# Swapping side chains in a nanobody against TusA

The target is the sulfurtransferase TusA from Gammaproteobacteria: MTTHTLDARRLLCPMPVIKLQNLVKNCQSGDRIEITCTDPGTQQDIPMWCKIFKHEVSIVSENNSEWLFVIIVN

The starting nanobody is: QVQLQESGGGLVQAGGSLRLSCAASGNLFNILFMGWYRQAPGKERELVAGIASDGRLIYADSVKGRFTISRDNAKNTVYLQMNSLKPEDTAVYYCAVVKIIFGRRAGLHKYWGQGTQVTVSS

Co-folded model of the target and the binder:
Amino acid sequence: MTTHTLDARRLLCPMPVIKLQNLVKNCQSGDRIEITCTDPGTQQDIPMWCKIFKHEVSIVSENNSEWLFVIIVN
Amino acid sequence: QVQLQESGGGLVQAGGSLRLSCAASGNLFNILFMGWYRQAPGKERELVAGIASDGRLIYADSVKGRFTISRDNAKNTVYLQMNSLKPEDTAVYYCAVVKIIFGRRAGLHKYWGQGTQVTVSS
Repeated sequence: MTTHTLDARRLLCPMPVIKLQNLVKNCQSGDRIEITCTDPGTQQDIPMWCKIFKHEVSIVSENNSEWLFVIIVN
Repeated sequence: QVQLQESGGGLVQAGGSLRLSCAASGNLFNILFMGWYRQAPGKERELVAGIASDGRLIYADSVKGRFTISRDNAKNTVYLQMNSLKPEDTAVYYCAVVKIIFGRRAGLHKYWGQGTQVTVSS
């Protein structure tokens, strides 16, 4: 298991999902991704993307208009 | 913006097979995913199978080994071959497309067909 960190703060949708998708191309099943976002649209986009591709996802924190998503790569 | 036309549903005995088709037309740029969801009475709509833009095939665990997704790129059509059907597969099957949208209303957007009934009798 490898942990990857992706800073998507200050990026507007759909850019956080695009960056996540590109990062996942270099991940292996079971890898952990921690992605930090500030666009509230990511609360819809990231879970939808994960559900389609069967990745596990959780929102770990919501502070000061920052959302941290934790994703386990399928 | 995207139009989806399903066909191929119907009534079949348990153990039988059906093949669903979904033809897409309209604005087909930036498609992330095209495939099938299903909704049984009293249940939530769930992903069944699909094809990602990078060619990856996605299957629900409950249909793996029994269902096969395929695509004819020239016709912008996806097919769902459903073998070894069980009464539990009875549902309305919906074709879906997920697109990435830029600019106004940016984000991921899902488009649905009208659905086709699949009924598997015991």

The site is a largely hydrophobic, helical surface of TusA. The nanobody's CDR3 lies across target P14, V17, I18, D45, M48 and W49 and reaches I52, while CDR1 and CDR2 gather around W49, I52 and F53. Residues are numbered sequentially along each chain, not by an antibody scheme.

All structures and effects of swaps described here come from computer predictions, with nothing measured. Each mutant is compared with the parent sequence, meaning the best design up to that point.

## R56T

What happens when a CDR2 arginine becomes threonine?

Result: The modelled interface improves. R56 rests against target F53, whereas T56 makes no lasting contact. The contacts don't explain the gain, though a long, charged side chain may be a costly neighbour for this ring. T56 joins the parent sequence.

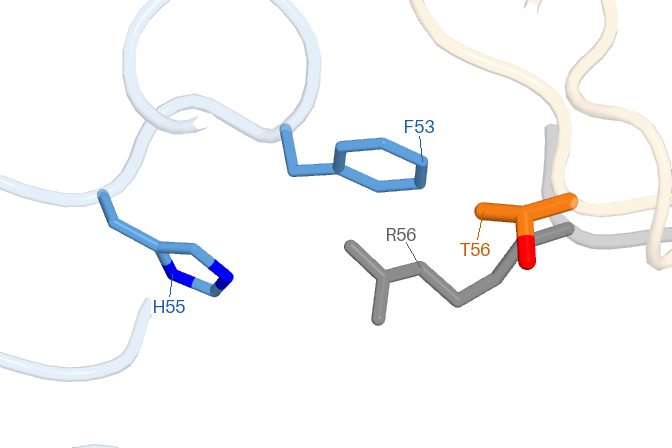
R56T near target F53 and H55, with the old side chain in gray, the new one in orange and target residues in blue. Here and below, any dashes link polar atoms that lie close in one sampled model; the description keeps to bonds found in a majority of the models.

## L32F + I101D + L108Y

How does the nanobody take two aromatic rings and an aspartate?

Result: The trio is predicted to be very damaging, and no reliable binding pose emerges. In the parent, L32 touches target W49 and F53, I101 grazes P14, and L108 nestles among V17, D45, M48 and W49. Rings may crowd the leucine sites, but no single swap can be blamed.

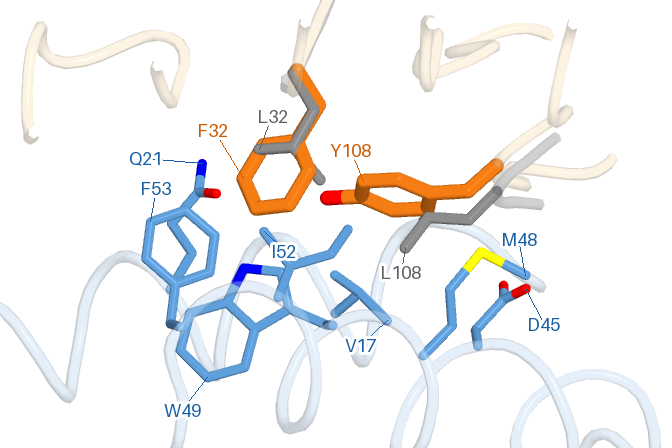
L108Y and L32F overlaid on the parent's pose, with target V17, D45, M48, W49 and F53.

## F33L + I100F + K110H

What if CDR1 gives up a phenylalanine while CDR3 gains one, along with a histidine?

Result: This mutant is predicted to bind better. I100 reached only target P14, but F100 covers P14, V17 and I18, a hydrophobic patch that plausibly suits a broad ring. H110 settles against M48, which the lysine only brushed. L33 has less contact with target I52 than F33 did, while framework L47 now meets I52 and binder L108 loses V17. The three share the credit, and all are carried forward.

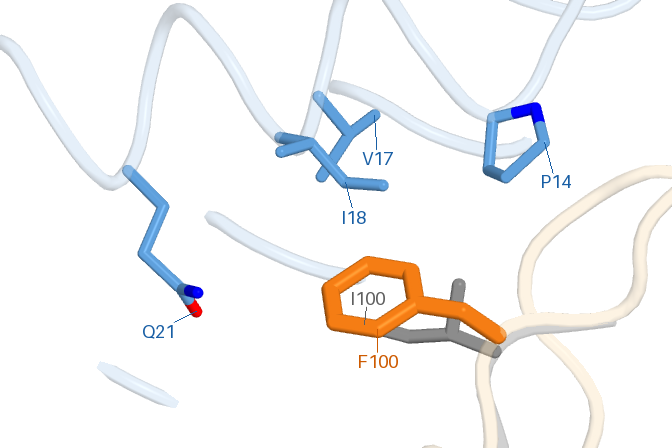
I100F beside target P14, V17, I18 and Q21.

## A106W

What does tryptophan do in place of a CDR3 alanine?

Result: The modelled interface deteriorates sharply. A106 skims target C13 and P14, and with tryptophan the nanobody has no dependable placement. There is probably too little room beside this target loop for so large a ring.

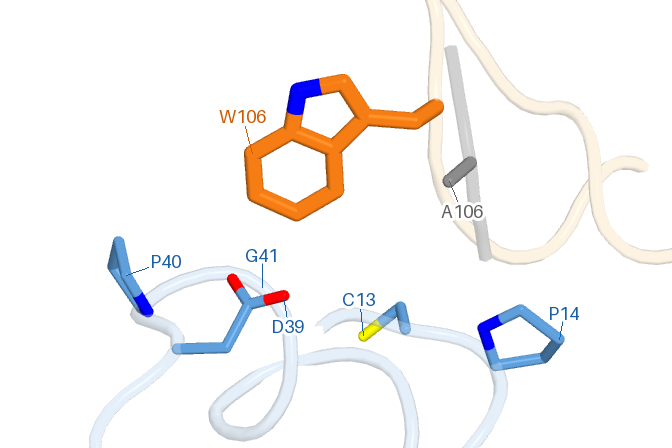
A106W near target C13, P14, D39, P40 and G41.

## L108I

Does it matter where this CDR3 side chain branches?

Result: The swap is predicted to be tolerated, with no clear change. I108 keeps the backbone hydrogen bond to target D45 and the packing with M48 and W49, and adds packing with V17 and D45. Binder F100 picks up Q21, while V98 loses I52. Either aliphatic shape seems to fit, and the parent keeps leucine.

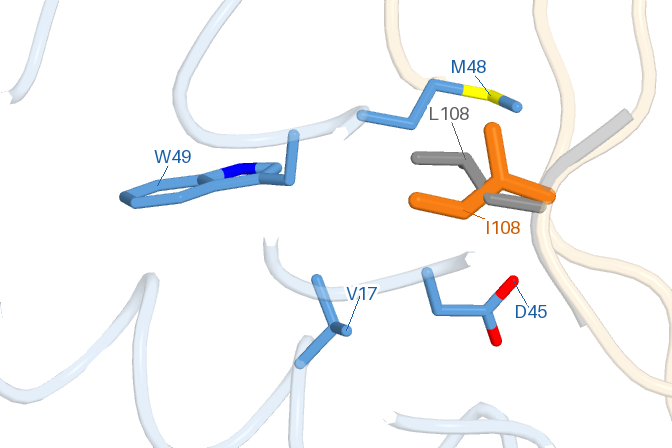
L108I among target V17, D45, M48 and W49.

## G107R

How does arginine fare in place of a CDR3 glycine?

Result: A large loss is predicted. G107 lies lightly against target C13, P14 and D45. Arginine could in principle pair with the aspartate, yet the model finds no convincing pose, which suggests the loop passes too close to admit it.

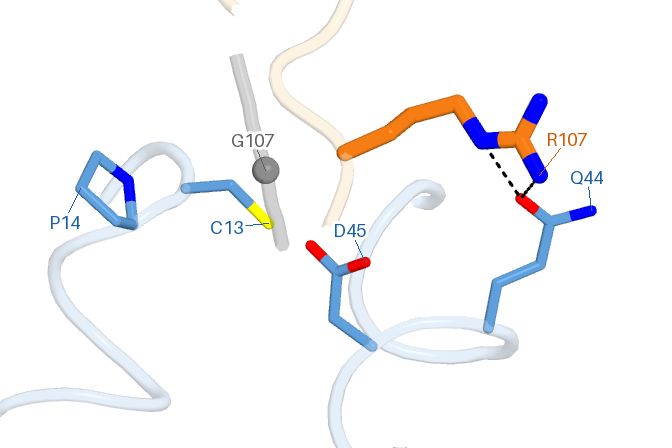
G107R with target C13, P14, Q44 and D45.

## G107T

What about the smaller threonine at the same position?

Result: This too is predicted to destabilize the complex severely. The glycine's close approach to target C13, P14 and D45 gives way to an uncertain pose. With both a long and a short side chain faring badly, the position may need glycine's minimal size or its backbone freedom.

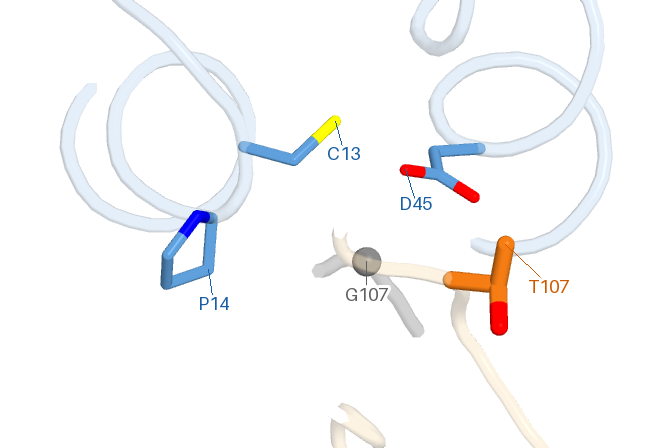
G107T with target C13, P14 and D45.

## A52F + A106W + G107F

What follows when three small residues turn aromatic?

Result: The mutant is predicted to bind far worse. A52 in CDR2 normally sits against target F53, and A106 and G107 border C13 and P14, but the mutant cannot be placed with confidence. A106W was already very damaging alone, so little is learned about the other two.

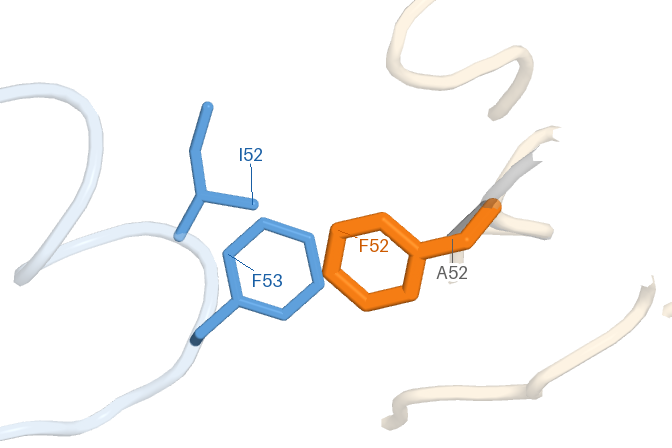
A52F superimposed on the parent's pose, near target I52 and F53.

## L32H + V98Y + A106L

How do larger side chains in CDR1 and CDR3 fare together?

Result: The combination is predicted to be highly damaging, leaving no trustworthy pose. In the parent, L32 meets target F53, V98 meets I52, and A106 skims C13 and P14. Crowding or misplaced polar groups could be responsible, but the effects cannot be separated.

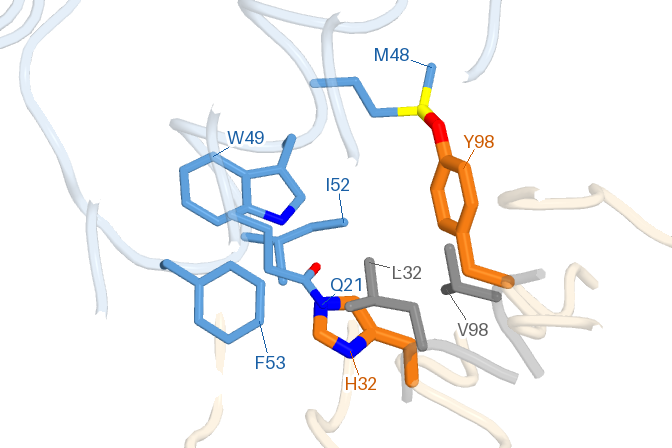
L32H and V98Y near target Q21, M48, W49, I52 and F53.

## I101E

What does a negative charge do at this CDR3 position?

Result: The modelled interface is essentially unchanged. Glutamate, like isoleucine, only grazes target P14. The side chain probably faces mostly solvent, where a charge costs little. The parent keeps I101.

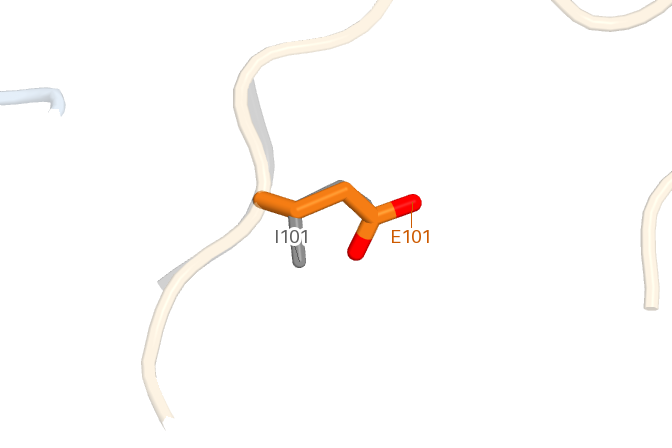
I101E, with no target residue near enough to be drawn.

## L32F + F100N + L108F

What if two leucines become phenylalanines and a phenylalanine becomes asparagine?

Result: A steep predicted loss follows, with no well-defined pose. Asparagine takes away the ring covering target P14, V17 and I18, while new rings replace L32 beside F53 and L108 beside M48 and W49. Lost hydrophobic cover and crowding are both plausible causes.

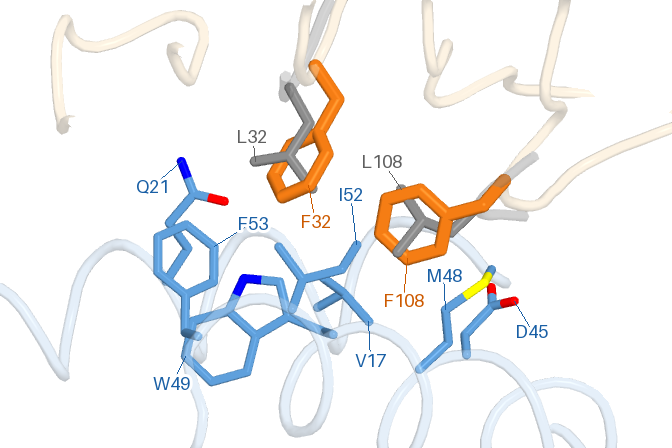
L108F and L32F around target V17, D45, M48, W49 and F53.

## I101V + A106S + L108M

How do three conservative CDR3 swaps add up?

Result: They are predicted to destabilize the complex greatly. V101 still brushes target P14, and S106 gains a hydrogen bond to the C13 backbone. M108 touches V17, D45, M48 and W49 but lacks the leucine's backbone hydrogen bond to D45.

Farther away, binder L47 loses target I52, I58 loses F53, and Y59 loses its backbone hydrogen bond to K54. New contacts from binder L33, D54 and T56 apparently don't compensate. The nanobody seems to shift as a whole, and which swap moves it is unclear.

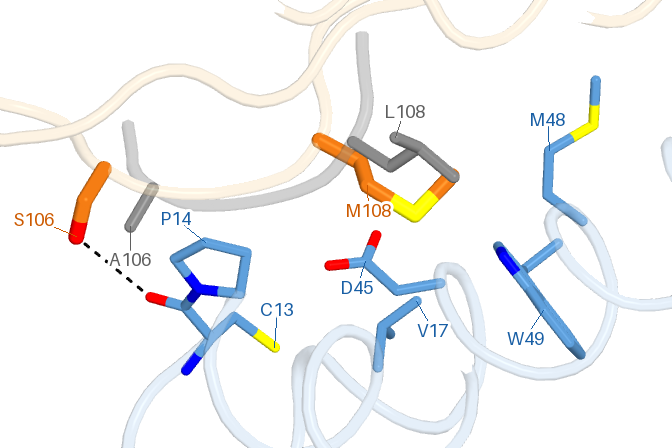
L108M and A106S with target C13, P14, V17, D45, M48 and W49.

## I101F

What does an aromatic ring do at position 101?

Result: The mutant is predicted to bind worse. F101 makes only glancing contact with target C13 and P14. Binder A106 moves against C13 and F100 loses V17, so the ring may nudge CDR3 out of its favored position while adding little itself.

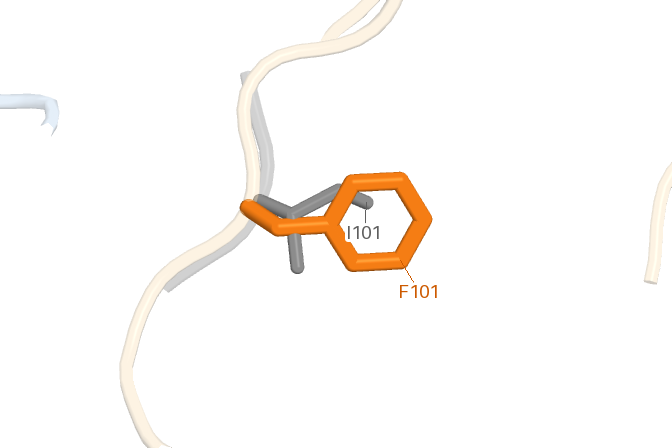
I101F, with no target residue close enough to show.

## I101Y

And what about tyrosine there?

Result: The modelled interface deteriorates greatly. Y101 also just skims target C13 and P14. Again A106 gains C13 and F100 loses V17, and binder F102 now reaches M15. This hints at a similar loop shift, though the contacts don't explain why tyrosine costs more than phenylalanine.

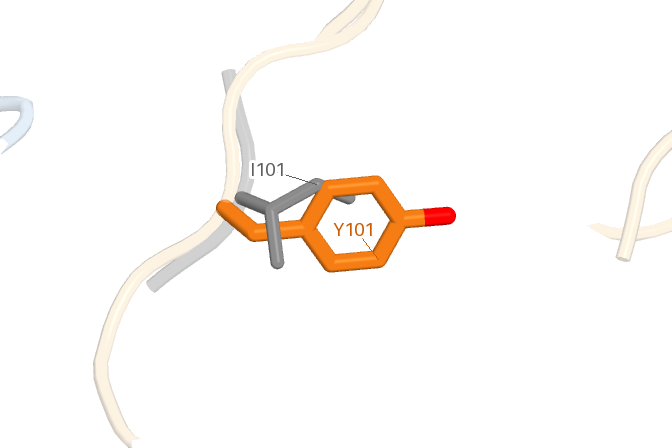
I101Y, drawn without target residues because none lies close enough.

## L33F + F100I + H110Q

What if positions 33 and 100 revert and 110 becomes glutamine?

Result: This is a predicted loss. F33 regains its packing with target I52, and L108 recovers V17. However, I100 reaches only P14, giving up V17 and I18, and Q110 has no stable contact where histidine met M48. The parent's F100 and H110 may together matter more than a ring at 33, though no swap is isolated.

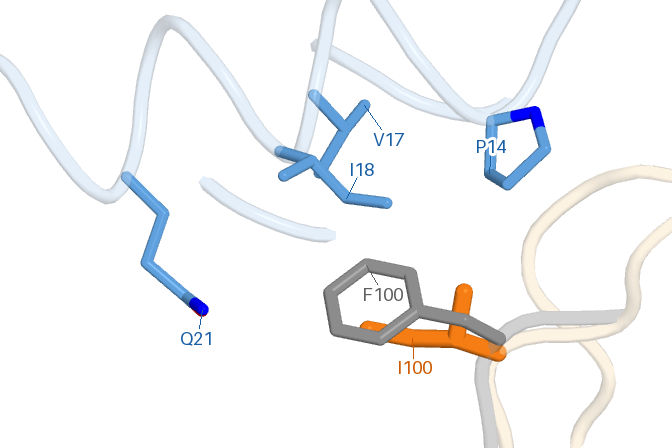
F100I beside target P14, V17, I18 and Q21.

## I58L

How does leucine compare with isoleucine in CDR2?

Result: The swap is predicted to be damaging. I58 leans on target F53, but L58 turns to I52, and framework L47 loses its own contact with I52. Isoleucine's shape seems to let the two binder residues cover both target side chains.

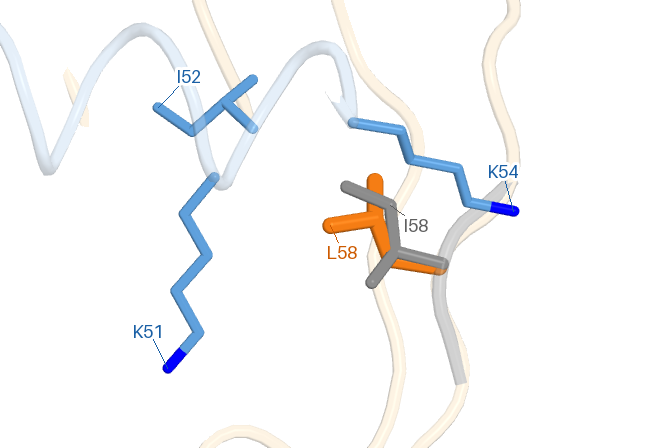
I58L near target K51, I52 and K54, with the old binder laid over the new pose.

## L32W + Y59N + V98A

What comes of enlarging one side chain and shrinking two?

Result: Much worse binding is predicted, and the pose is unresolved. The swaps replace L32 beside target F53, V98 beside I52, and Y59, whose backbone hydrogen bond involves K54. Crowding at 32 or a gap at 98 could contribute, but neither is tested alone.

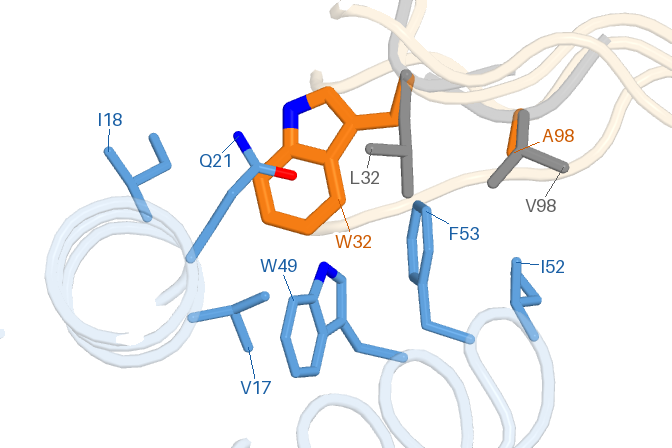
L32W and V98A overlaid on the parent's pose, with target V17, I18, W49, I52 and F53.

## A52N

What does asparagine do in place of a CDR2 alanine?

Result: The swap is predicted to destabilize the complex strongly. N52 touches target F53 just as A52 does, so the contacts alone don't account for it. A larger, polar side chain may fit poorly against the ring, with its amide short of hydrogen-bond partners.

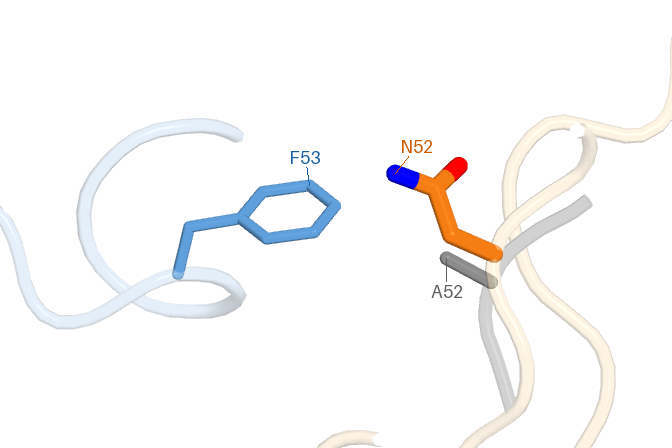
A52N next to target F53.

## What TusA wants from a binder

The best design carries F33L + R56T + I100F + K110H. It has a confidently modelled interface and is predicted to bind far better than the start.

Its sequence is: QVQLQESGGGLVQAGGSLRLSCAASGNLFNILLMGWYRQAPGKERELVAGIASDGTLIYADSVKGRFTISRDNAKNTVYLQMNSLKPEDTAVYYCAVVKFIFGRRAGLHHYWGQGTQVTVSS

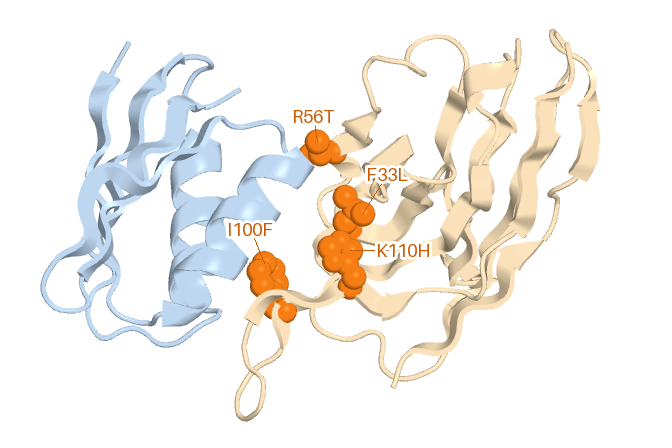
The final complex, with TusA in pale blue, the nanobody in pale orange and side chains that differ from the start as orange spheres.

The predictions favor hydrophobic cover over two regions. In the first, binder F100 and F102 lay rings over target P14 and I18, with F100 also reaching V17. Nearby, leucine or isoleucine at 108 fits against M48 and W49 and keeps a backbone hydrogen bond to D45, while H110 adds contact with M48.

In the second, compact nonpolar side chains surround target I52 and F53: binder L47 and V98 meet the former, and L32, A52 and I58 the latter. At the edge, binder Y59 makes a backbone hydrogen bond and D61 a salt bridge with target K54. Threonine is preferred to arginine at 56.

The predictions favor keeping G107, A106, A52 and I58, and avoiding rings at 101, although glutamate is tolerated there. Rings at 32 and 108 appear only in combinations that fare badly, so that warning is less certain. Extra bulk seems most useful where there is open hydrophobic surface to cover, and costly where the nanobody already lies close.